Researcher: The target is a bacterial rhodanese domain-containing protein, and the binder is an antibody Fv.

Target sequence: MPKTFGQMVSEAMAAVTAVKPAEAQRRLQQDRNILVIDVRDAADILLTGRIPGAVNISYGSLTYKADQGVPQEWRDPRLQDRSRPIITYCILGPLGTLGAKLLKDMGFTNVAFVEGGIQGWKDAGLPTEAQ

Starting design: VH: EVQLVQSGAEVKKPGASVKVSCKASGYTSTAQFIYWVRQAPGQGLEWIGEILPVNGETNFNEKFKSRATLTVDTSTSTAYLELSSLRSEDTAVYYCARLGDDDYWGQGTLVTVSS VL: DIQMTQSPSSLSASVGDRVTITCKASQNIHKSLAWFQQKPGKAPKGLIRSASTLQSGVPSRFSGSGSGTDFTLTISSLQPEDFATYYCQQVFDSTWTFGQGTKVEIK

Co-folded model of the target and the binder:
């Protein structure tokens, strides 16, 4: 049987730390070294806004942007310190979870995803940025 | 500018409860945590817990979880710490704070517990 | 809980001295560390977050360094107003802990 999207998400959820939106806000309020990554394609951010201070790095490009063995012009300088704390998110959670798992597999040592994504963030009463 | 103004000093007997208020003035966000920290005389700082005003969500130091209650009244921009079953070792200055890009601390509230 | 140990517990120094205070975490906390200053009878004041980032309005003579378990607060040229107790704090997880404090006395 081929692996489904749901199986991939379930496996990733078992391997990475979820944080509730309030806990994510708590950490961001205290530690400006945290990199918050919106793993959606850029067009989707216009529809919801983003978590304040988040950067957009599409899930489809995380691998080579975070890798230290690819040509330098492929790398994202924000993803070259594997000890940097990372919080990933998407709209509802699943893609953010896969992004966290991907970075953990690549050797990032402090990676979590936002439970419920930006929708969970909004449901918790937390503000967003337009761009 | 943001100011946090706390209620005045309290003297309590063992077994009683105390409720300390922390009123914010100036612009404050309900999406930022309000923290509670205490300091016994001659001692260091000890975290008690925190509350997120927008939804009332709390997180506590396990030491205080059974005795501490945190609430917020968003209409008055006032946070409250209630500590029950007081003991002499609860004698301390209690601070509220908003911590982040800029830090704002209340002036402190001395709570003295003596028989 | 993550234990935070400061050294020294106190020191005396002259105006103009370079002062170094250390803070050790019982486990790797990356750069999730803050430094606070507290003068007698006053609330604490934030100095540094994320191990090395100065808070707004903090003089440039203050600097922080370190990552992992070992962290340092440095005052490059001690001033009379720097007489205070200094605390480190881990903000790595949901259970905050403070160091026990380092009292800096000016002769």
């Amino acid at each position: 049987m081929p692996k489904t999207f749901g199986q991939m998400v379930s496996e990733a959820m078992a391997a990475v730390t979820a944080v509730k939106p309030a806990e994510a806000q708590r950490r961001l309020q205290q530690d400006r070294n945290i990199l918050v990554i919106d793993v959606r394609d850029a067009a989707d951010i216009l529809l919801t806004g983003r978590i304040p201070g988040a950067v957009n790095i599409s899930y489809g490009s995380l691998t080579y942007k975070a890798d230290q063995g690819v040509p330098q012009e492929w790398r994202d300088p924000r993803l070259q310190d594997r000890s940097r704390p990372i919080i990933t998110y998407c709209i509802l959670g699943p893609l953010g979870t896969l992004g966290a798992k991907l970075l953990k597999d690549m050797g990032f040592t402090n990676v979590a995803f936002v439970e419920g994504g930006i929708q969970g963030w909004k449901d918790a009463g937390l503000p967003t940025e337009a761009q | 500018e943001v100011q946090l103004v706390q209620s005045g000093a309290e003297v309590k007997k063992p077994g009683a409860s105390v409720k300390v208020s922390c009123k914010a003035s100036g612009y404050t966000s309900t999406a930022q945590f309000i923290y509670w920290v205490r300091q016994a005389p001659g001692q260091g700082l000890e975290w008690i817990g925190e509350i997120l005003p927008v939804n009332g969500e709390t997180n506590f130091n396990e030491k205080f979880k059974s005795r501490a209650t945190l609430t917020v009244d968003t209409s008055t921009s006032t946070a409250y710490l209630e500590l029950s079953s007081l003991r002499s070792e609860d004698t301390a200055v209690y601070y509220c704070a908003r911590l982040g890009d800029d830090d704002y601390w209340g002036q402190g509230t001395l709570v003295t517990v003596s028989s | 809980d993550i234990q935070m140990t400061q050294s020294p517990s106190s020191l005396s120094a002259s105006v103009g001295d370079r002062v170094t205070i250390t803070c050790k975490a019982s486990q790797n906390i990356h750069k999730s560390l803050a430094w606070f200053q507290q003068k007698p009878g006053k609330a604490p004041k934030g100095l540094i977050r994320s191990a090395s980032t100065l808070q707004s309005g903090v003089p440039s003579r203050f600097s922080g360094s370190g990552s992992g378990t070992d962290f340092t607060l440095t005052i490059s040229s001690l001033q009379p107003e720097d007489f205070a107790t200094y605390y480190c704090q881990q903000v790595f997880d949901s259970t905050w802990t403070f160091g026990q404090g380092t009292k800096v006395e000016i002769k």

Where does the antibody sit?

Modeller: Mainly on the target's helical stretch from Ala22 to Gln30, the adjoining Asp31 and Arg32, and a patch from Ala124 to Pro127. Heavy Phe33 lies against target Ala22 and Arg26, while heavy Tyr35, heavy Leu99 and light Arg49 converge on target Gln30. Numbering is sequential along each chain. Structures and outcomes alike are computed, so each verdict reflects a modelled interface rather than an experiment.

Researcher: The starting design is our baseline. What happens with asparagine in place of heavy Gln32, leucine in place of light Arg49 and glutamine in place of light Ser94?

Modeller: Predicted affinity falls sharply, so the baseline stays. Heavy Gln32 originally rests on target Gln29, light Arg49 hydrogen-bonds to target Gln30, and light Ser94 grazes the surface. The variant cannot be placed reliably, leaving its contacts and the cause unknown.

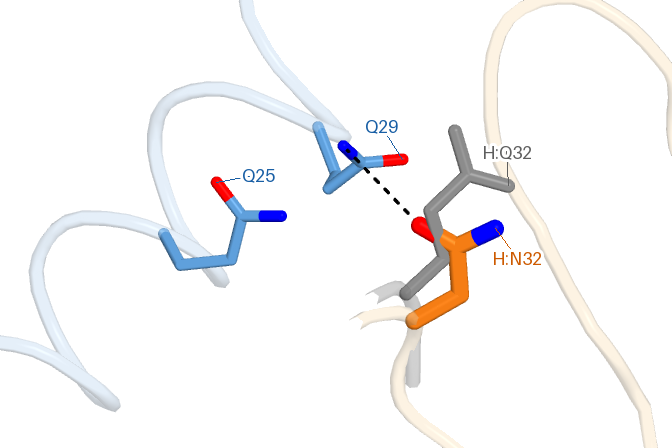
Asparagine in place of heavy Gln32 near target Gln25 and Gln29, with the old side chain gray, the new one orange and target residues blue. Only one of the repeated predictions is pictured each time, with dashes for its possible hydrogen bonds; a bond that most other predictions lack is treated as absent in the text.

Researcher: What about leucine in place of light Ser94?

Modeller: It ranks about the same and is not kept. Serine only brushes target Glu23 and Arg26, whereas leucine settles against Glu23 and makes a backbone hydrogen bond to Arg26. The added contact brings no evident advantage.

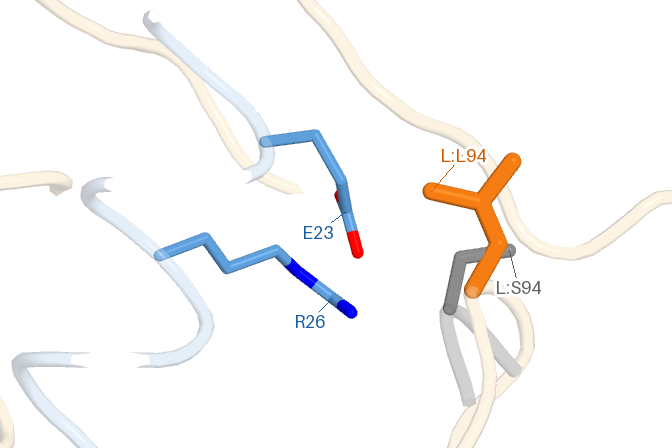
Leucine in place of light Ser94, with target Glu23 and Arg26.

Researcher: And serine in place of heavy Ala31, phenylalanine in place of light His30 and leucine in place of light Val91?

Modeller: Together they are predicted to impair binding severely, and are dropped. In the baseline, heavy Ala31 meets target Gln25 and Pro127, light His30 meets target Ser83 and Asn110, and light Val91 touches target Gln30. No dependable arrangement emerges for the variant, and no single substitution can be blamed.

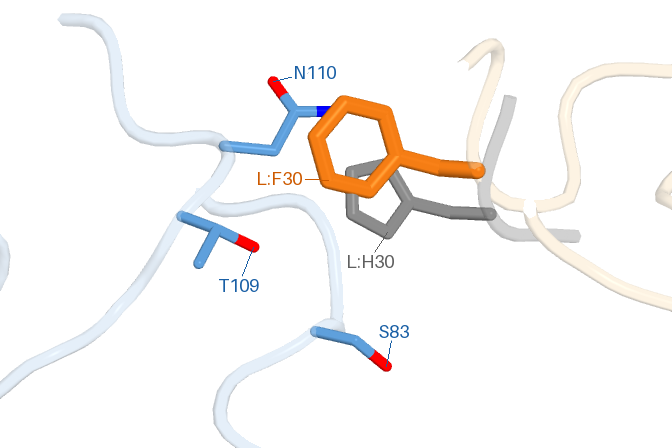
Phenylalanine in place of light His30, with target Ser83, Thr109 and Asn110.

Researcher: How does threonine in place of light Val91 fare?

Modeller: It is predicted to strengthen binding and joins the baseline. Threonine preserves valine's contact with target Gln30, and both it and light Phe92 gain backbone hydrogen bonds to target Arg26. Losses include the salt bridge from heavy Glu50 to Arg26 and the hydrogen bond from light Ser32 to target Asp31. A valine-sized but more polar residue may let this loop sit better against the polar helix.

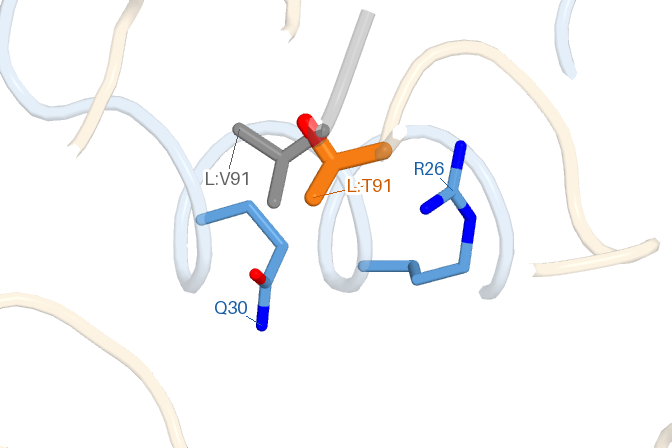
Threonine in place of light Val91, with target Arg26 and Gln30.

Researcher: The next round has valine in place of heavy Leu52, asparagine in place of heavy Asp101 and tyrosine in place of light Ser94.

Modeller: It ranks far worse and is set aside. In the baseline, heavy Leu52 covers target Ala22, heavy Asp101 forms a salt bridge with target Arg32, and light Ser94 skims target Arg26. Removing the negative charge could be costly, but the variant has no trustworthy placement and the substitutions are not separated.

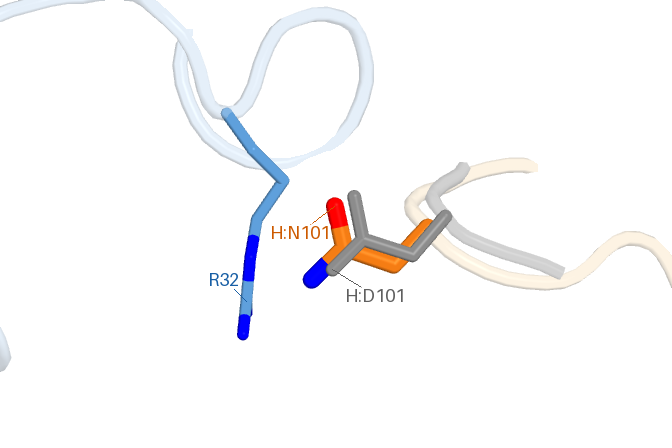
Asparagine in place of heavy Asp101 near target Arg32, with the variant overlaid on the earlier design's pose.

Researcher: What does arginine in place of light Trp96 do?

Modeller: It is predicted to weaken binding, so the baseline holds. Tryptophan lies against target Arg26 and Gln30. Arginine still touches Arg26, but brings positive charges together, and repulsion is a likely cause. Heavy Leu99 and light Arg49 also lose their hydrogen bonds to target Gln30.

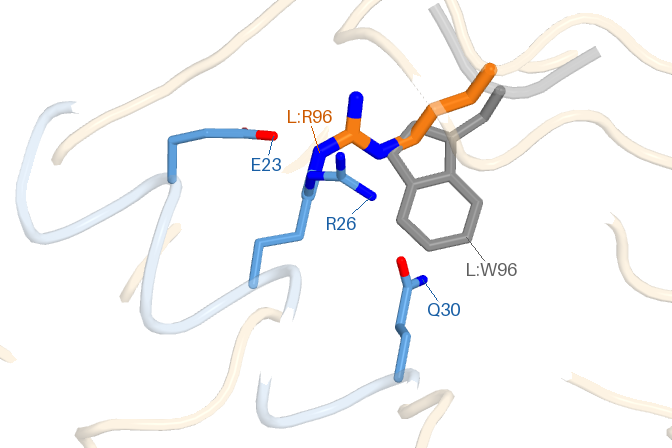
Arginine in place of light Trp96, with target Glu23, Arg26 and Gln30.

Researcher: And phenylalanine in place of heavy Tyr35, isoleucine in place of heavy Leu99 and aspartate in place of light Ser50?

Modeller: Predicted affinity falls, and none is kept. Phenylalanine touches target Gln29 and Gln30 but lacks tyrosine's hydroxyl for bonding to Gln30. Isoleucine retains the backbone bond to Gln29 but not to Gln30, which also loses its bond from light Arg49. Aspartate puts a negative charge beside target Asp31, where serine offers a hydrogen bond. Repulsion and lost bonds may both contribute.

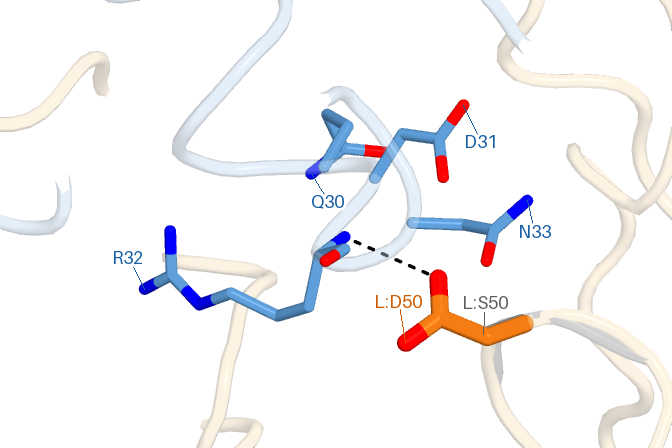
Aspartate in place of light Ser50 near target Gln30, Asp31, Arg32 and Asn33, with the old binder overlaid on the new pose.

Researcher: What about tyrosine in place of heavy Arg98 with leucine in place of light Arg49?

Modeller: The pair is predicted to weaken binding greatly and is discarded. Heavy Arg98 hardly reaches target Gln29, and tyrosine finds no consistent contact. Light Arg49 presses against target Gln30 and hydrogen-bonds to it, while leucine merely grazes target Gln30 and Arg32. Losing that polar partner is a plausible cause, though the heavy substitution could also disturb its own loop.

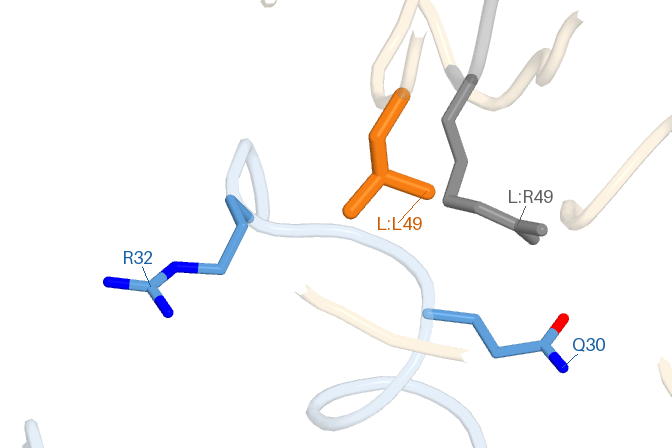
Leucine in place of light Arg49, with target Gln30 and Arg32.

Researcher: How about threonine in place of heavy Gln32 and serine in place of light His30?

Modeller: That ranks worse, leaving the baseline unchanged. Threonine stays against target Gln29. Serine trades histidine's contacts with target Thr109 and Asn110 for hydrogen bonds to target Asn33 and Asp81. Heavy Glu50 regains its salt bridge, but heavy Leu99, light Ser50 and light Phe92 lose bonds to target Gln30, Asp31 and Arg26, respectively. The gains at the edge may come at the centre's expense.

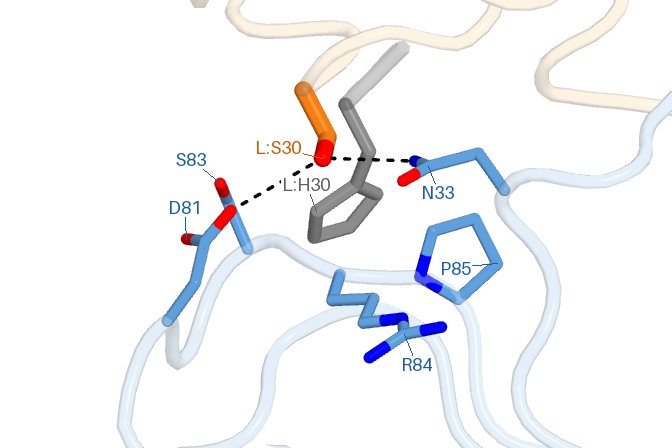
Serine in place of light His30 near target Asn33, Asp81 and Ser83, with the old binder overlaid on the new pose.

Researcher: And phenylalanine in place of light His30 by itself?

Modeller: It is predicted to impair binding, so histidine stays. Both rings rest on target Thr109 and Asn110, so the contacts do not explain the difference.

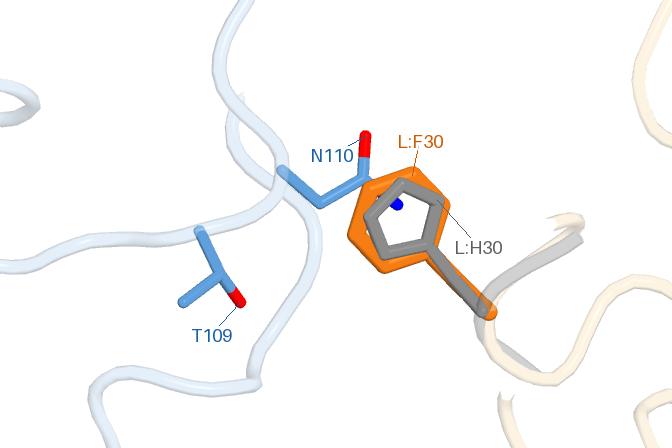
Phenylalanine in place of light His30, with target Thr109 and Asn110.

Researcher: The next round has glutamate in place of heavy Leu52 and valine in place of heavy Leu99.

Modeller: Predicted affinity falls steeply, and both are dropped. In the baseline, heavy Leu52 covers target Ala22, and heavy Leu99 makes backbone bonds to target Gln29 and Gln30. A charge may suit the nonpolar Ala22 patch poorly, and valine's branching may shift the backbone, but the variant's position is too uncertain to tell.

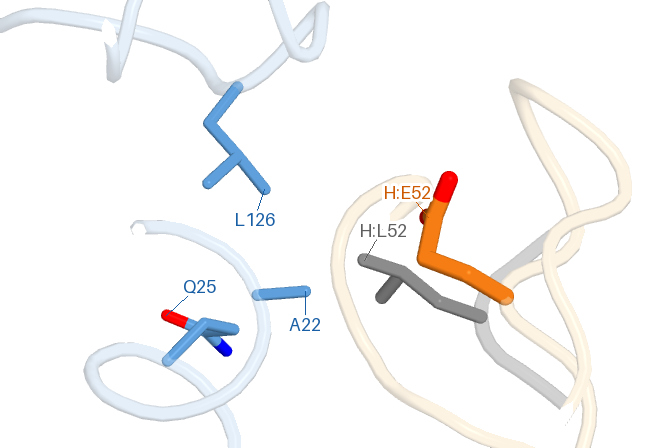
Glutamate in place of heavy Leu52 near target Ala22, Gln25 and Leu126, with the variant overlaid on the earlier design's pose.

Researcher: What happens with tyrosine in place of heavy Gln32 and asparagine in place of light Ser32?

Modeller: Predicted affinity rises, and both enter the baseline. Tyrosine rests on target Gln29 as glutamine does, perhaps offering a broader surface. Asparagine just reaches target Asp31, where serine has no stable contact. The contacts change little, and neither substitution can be credited alone.

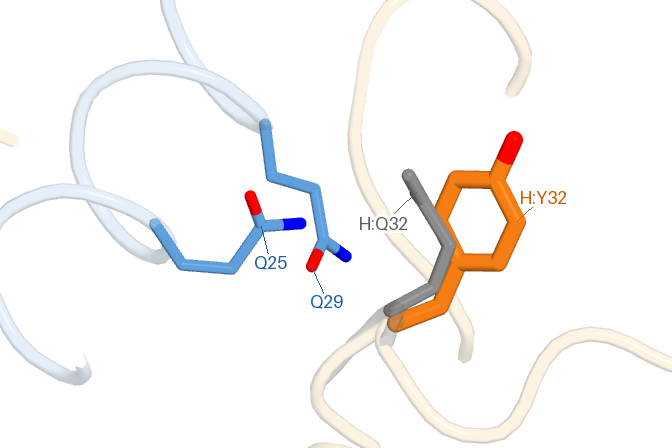
Tyrosine in place of heavy Gln32, with target Gln25 and Gln29.

Researcher: And threonine in place of heavy Val54 with asparagine in place of light Ser50?

Modeller: This ranks worse and is not carried forward. Threonine keeps valine's contact with target Gly125 and bonds to the backbone of target Ala124, but heavy Asn55 loses its own bond there. Asparagine exchanges serine's bond to target Asp31 for one to the backbone of target Gln30. The new bonds displace existing ones, possibly with poorer geometry.

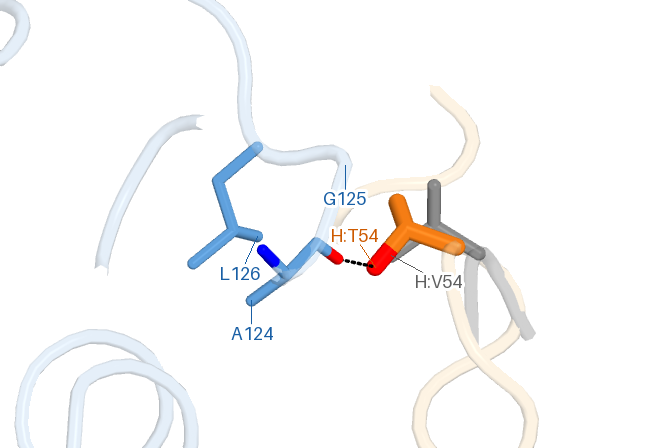
Threonine in place of heavy Val54, with target Ala124, Gly125 and Leu126.

Researcher: What about serine in place of heavy Ala31, glutamate in place of light Asp93 and leucine in place of light Trp96?

Modeller: The set is predicted to improve binding and is kept. Serine preserves alanine's backbone bond to target Gln25 and contact with target Pro127. Glutamate, like aspartate, only skims target Arg26. Leucine gives up tryptophan's contact with target Gln30 and scarcely reaches Arg26, while light Ser94 now settles against that arginine. These contacts do not clearly explain the gain or single out its source.

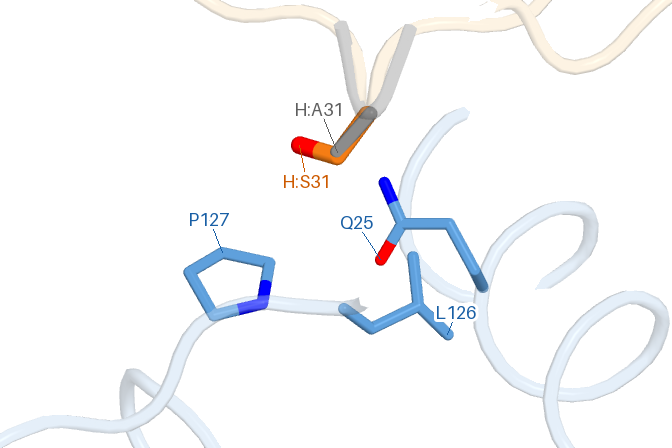
Serine in place of heavy Ala31, with target Gln25, Leu126 and Pro127.

Researcher: Which design is best overall?

Modeller: This latest baseline, which ranks far better than the start and has a confidently predicted interface. It carries heavy Ser31 and Tyr32, and light Asn32, Thr91, Glu93 and Leu96.

Final design: VH: EVQLVQSGAEVKKPGASVKVSCKASGYTSTSYFIYWVRQAPGQGLEWIGEILPVNGETNFNEKFKSRATLTVDTSTSTAYLELSSLRSEDTAVYYCARLGDDDYWGQGTLVTVSS VL: DIQMTQSPSSLSASVGDRVTITCKASQNIHKNLAWFQQKPGKAPKGLIRSASTLQSGVPSRFSGSGSGTDFTLTISSLQPEDFATYYCQQTFESTLTFGQGTKVEIK

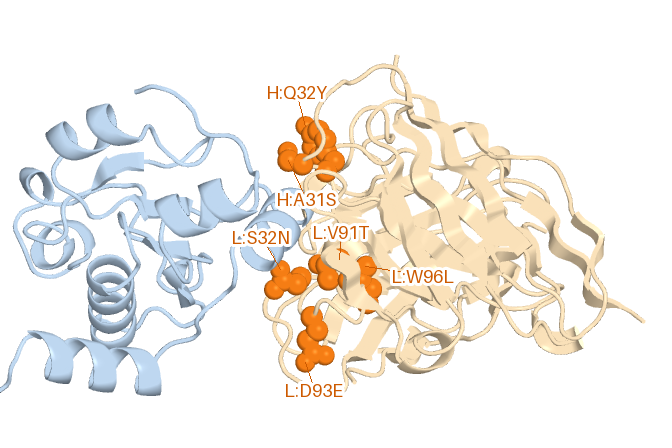
The whole final complex, with the target pale blue, the binder pale orange and side chains that differ from the start as orange spheres.

Researcher: So what does this target want from a binder?

Modeller: The predictions favor hydrogen-bond partners around target Gln30: heavy Tyr35, light Arg49 and the backbone of heavy Leu99. Nearby, they favor small, neutral light Ser50 at target Asp31 and acidic heavy Asp101 at target Arg32. Nonpolar heavy Phe33, Leu52 and Val54 cover the target's Ala22 and Gly125 region, and aromatic heavy Tyr32 lies on target Gln29. These preferences are inferred from contacts and grouped substitutions. Single substitutions directly support small, polar light Thr91 beside target Arg26 and Gln30, and histidine over phenylalanine at light position 30.

The predictions argue against positive charge beside target Arg26 and, less certainly, against negative charge near target Asp31 or Ala22 and the loss of hydrogen bonds to target Gln30. They favor preserving that central network over simply adding contacts at its edge.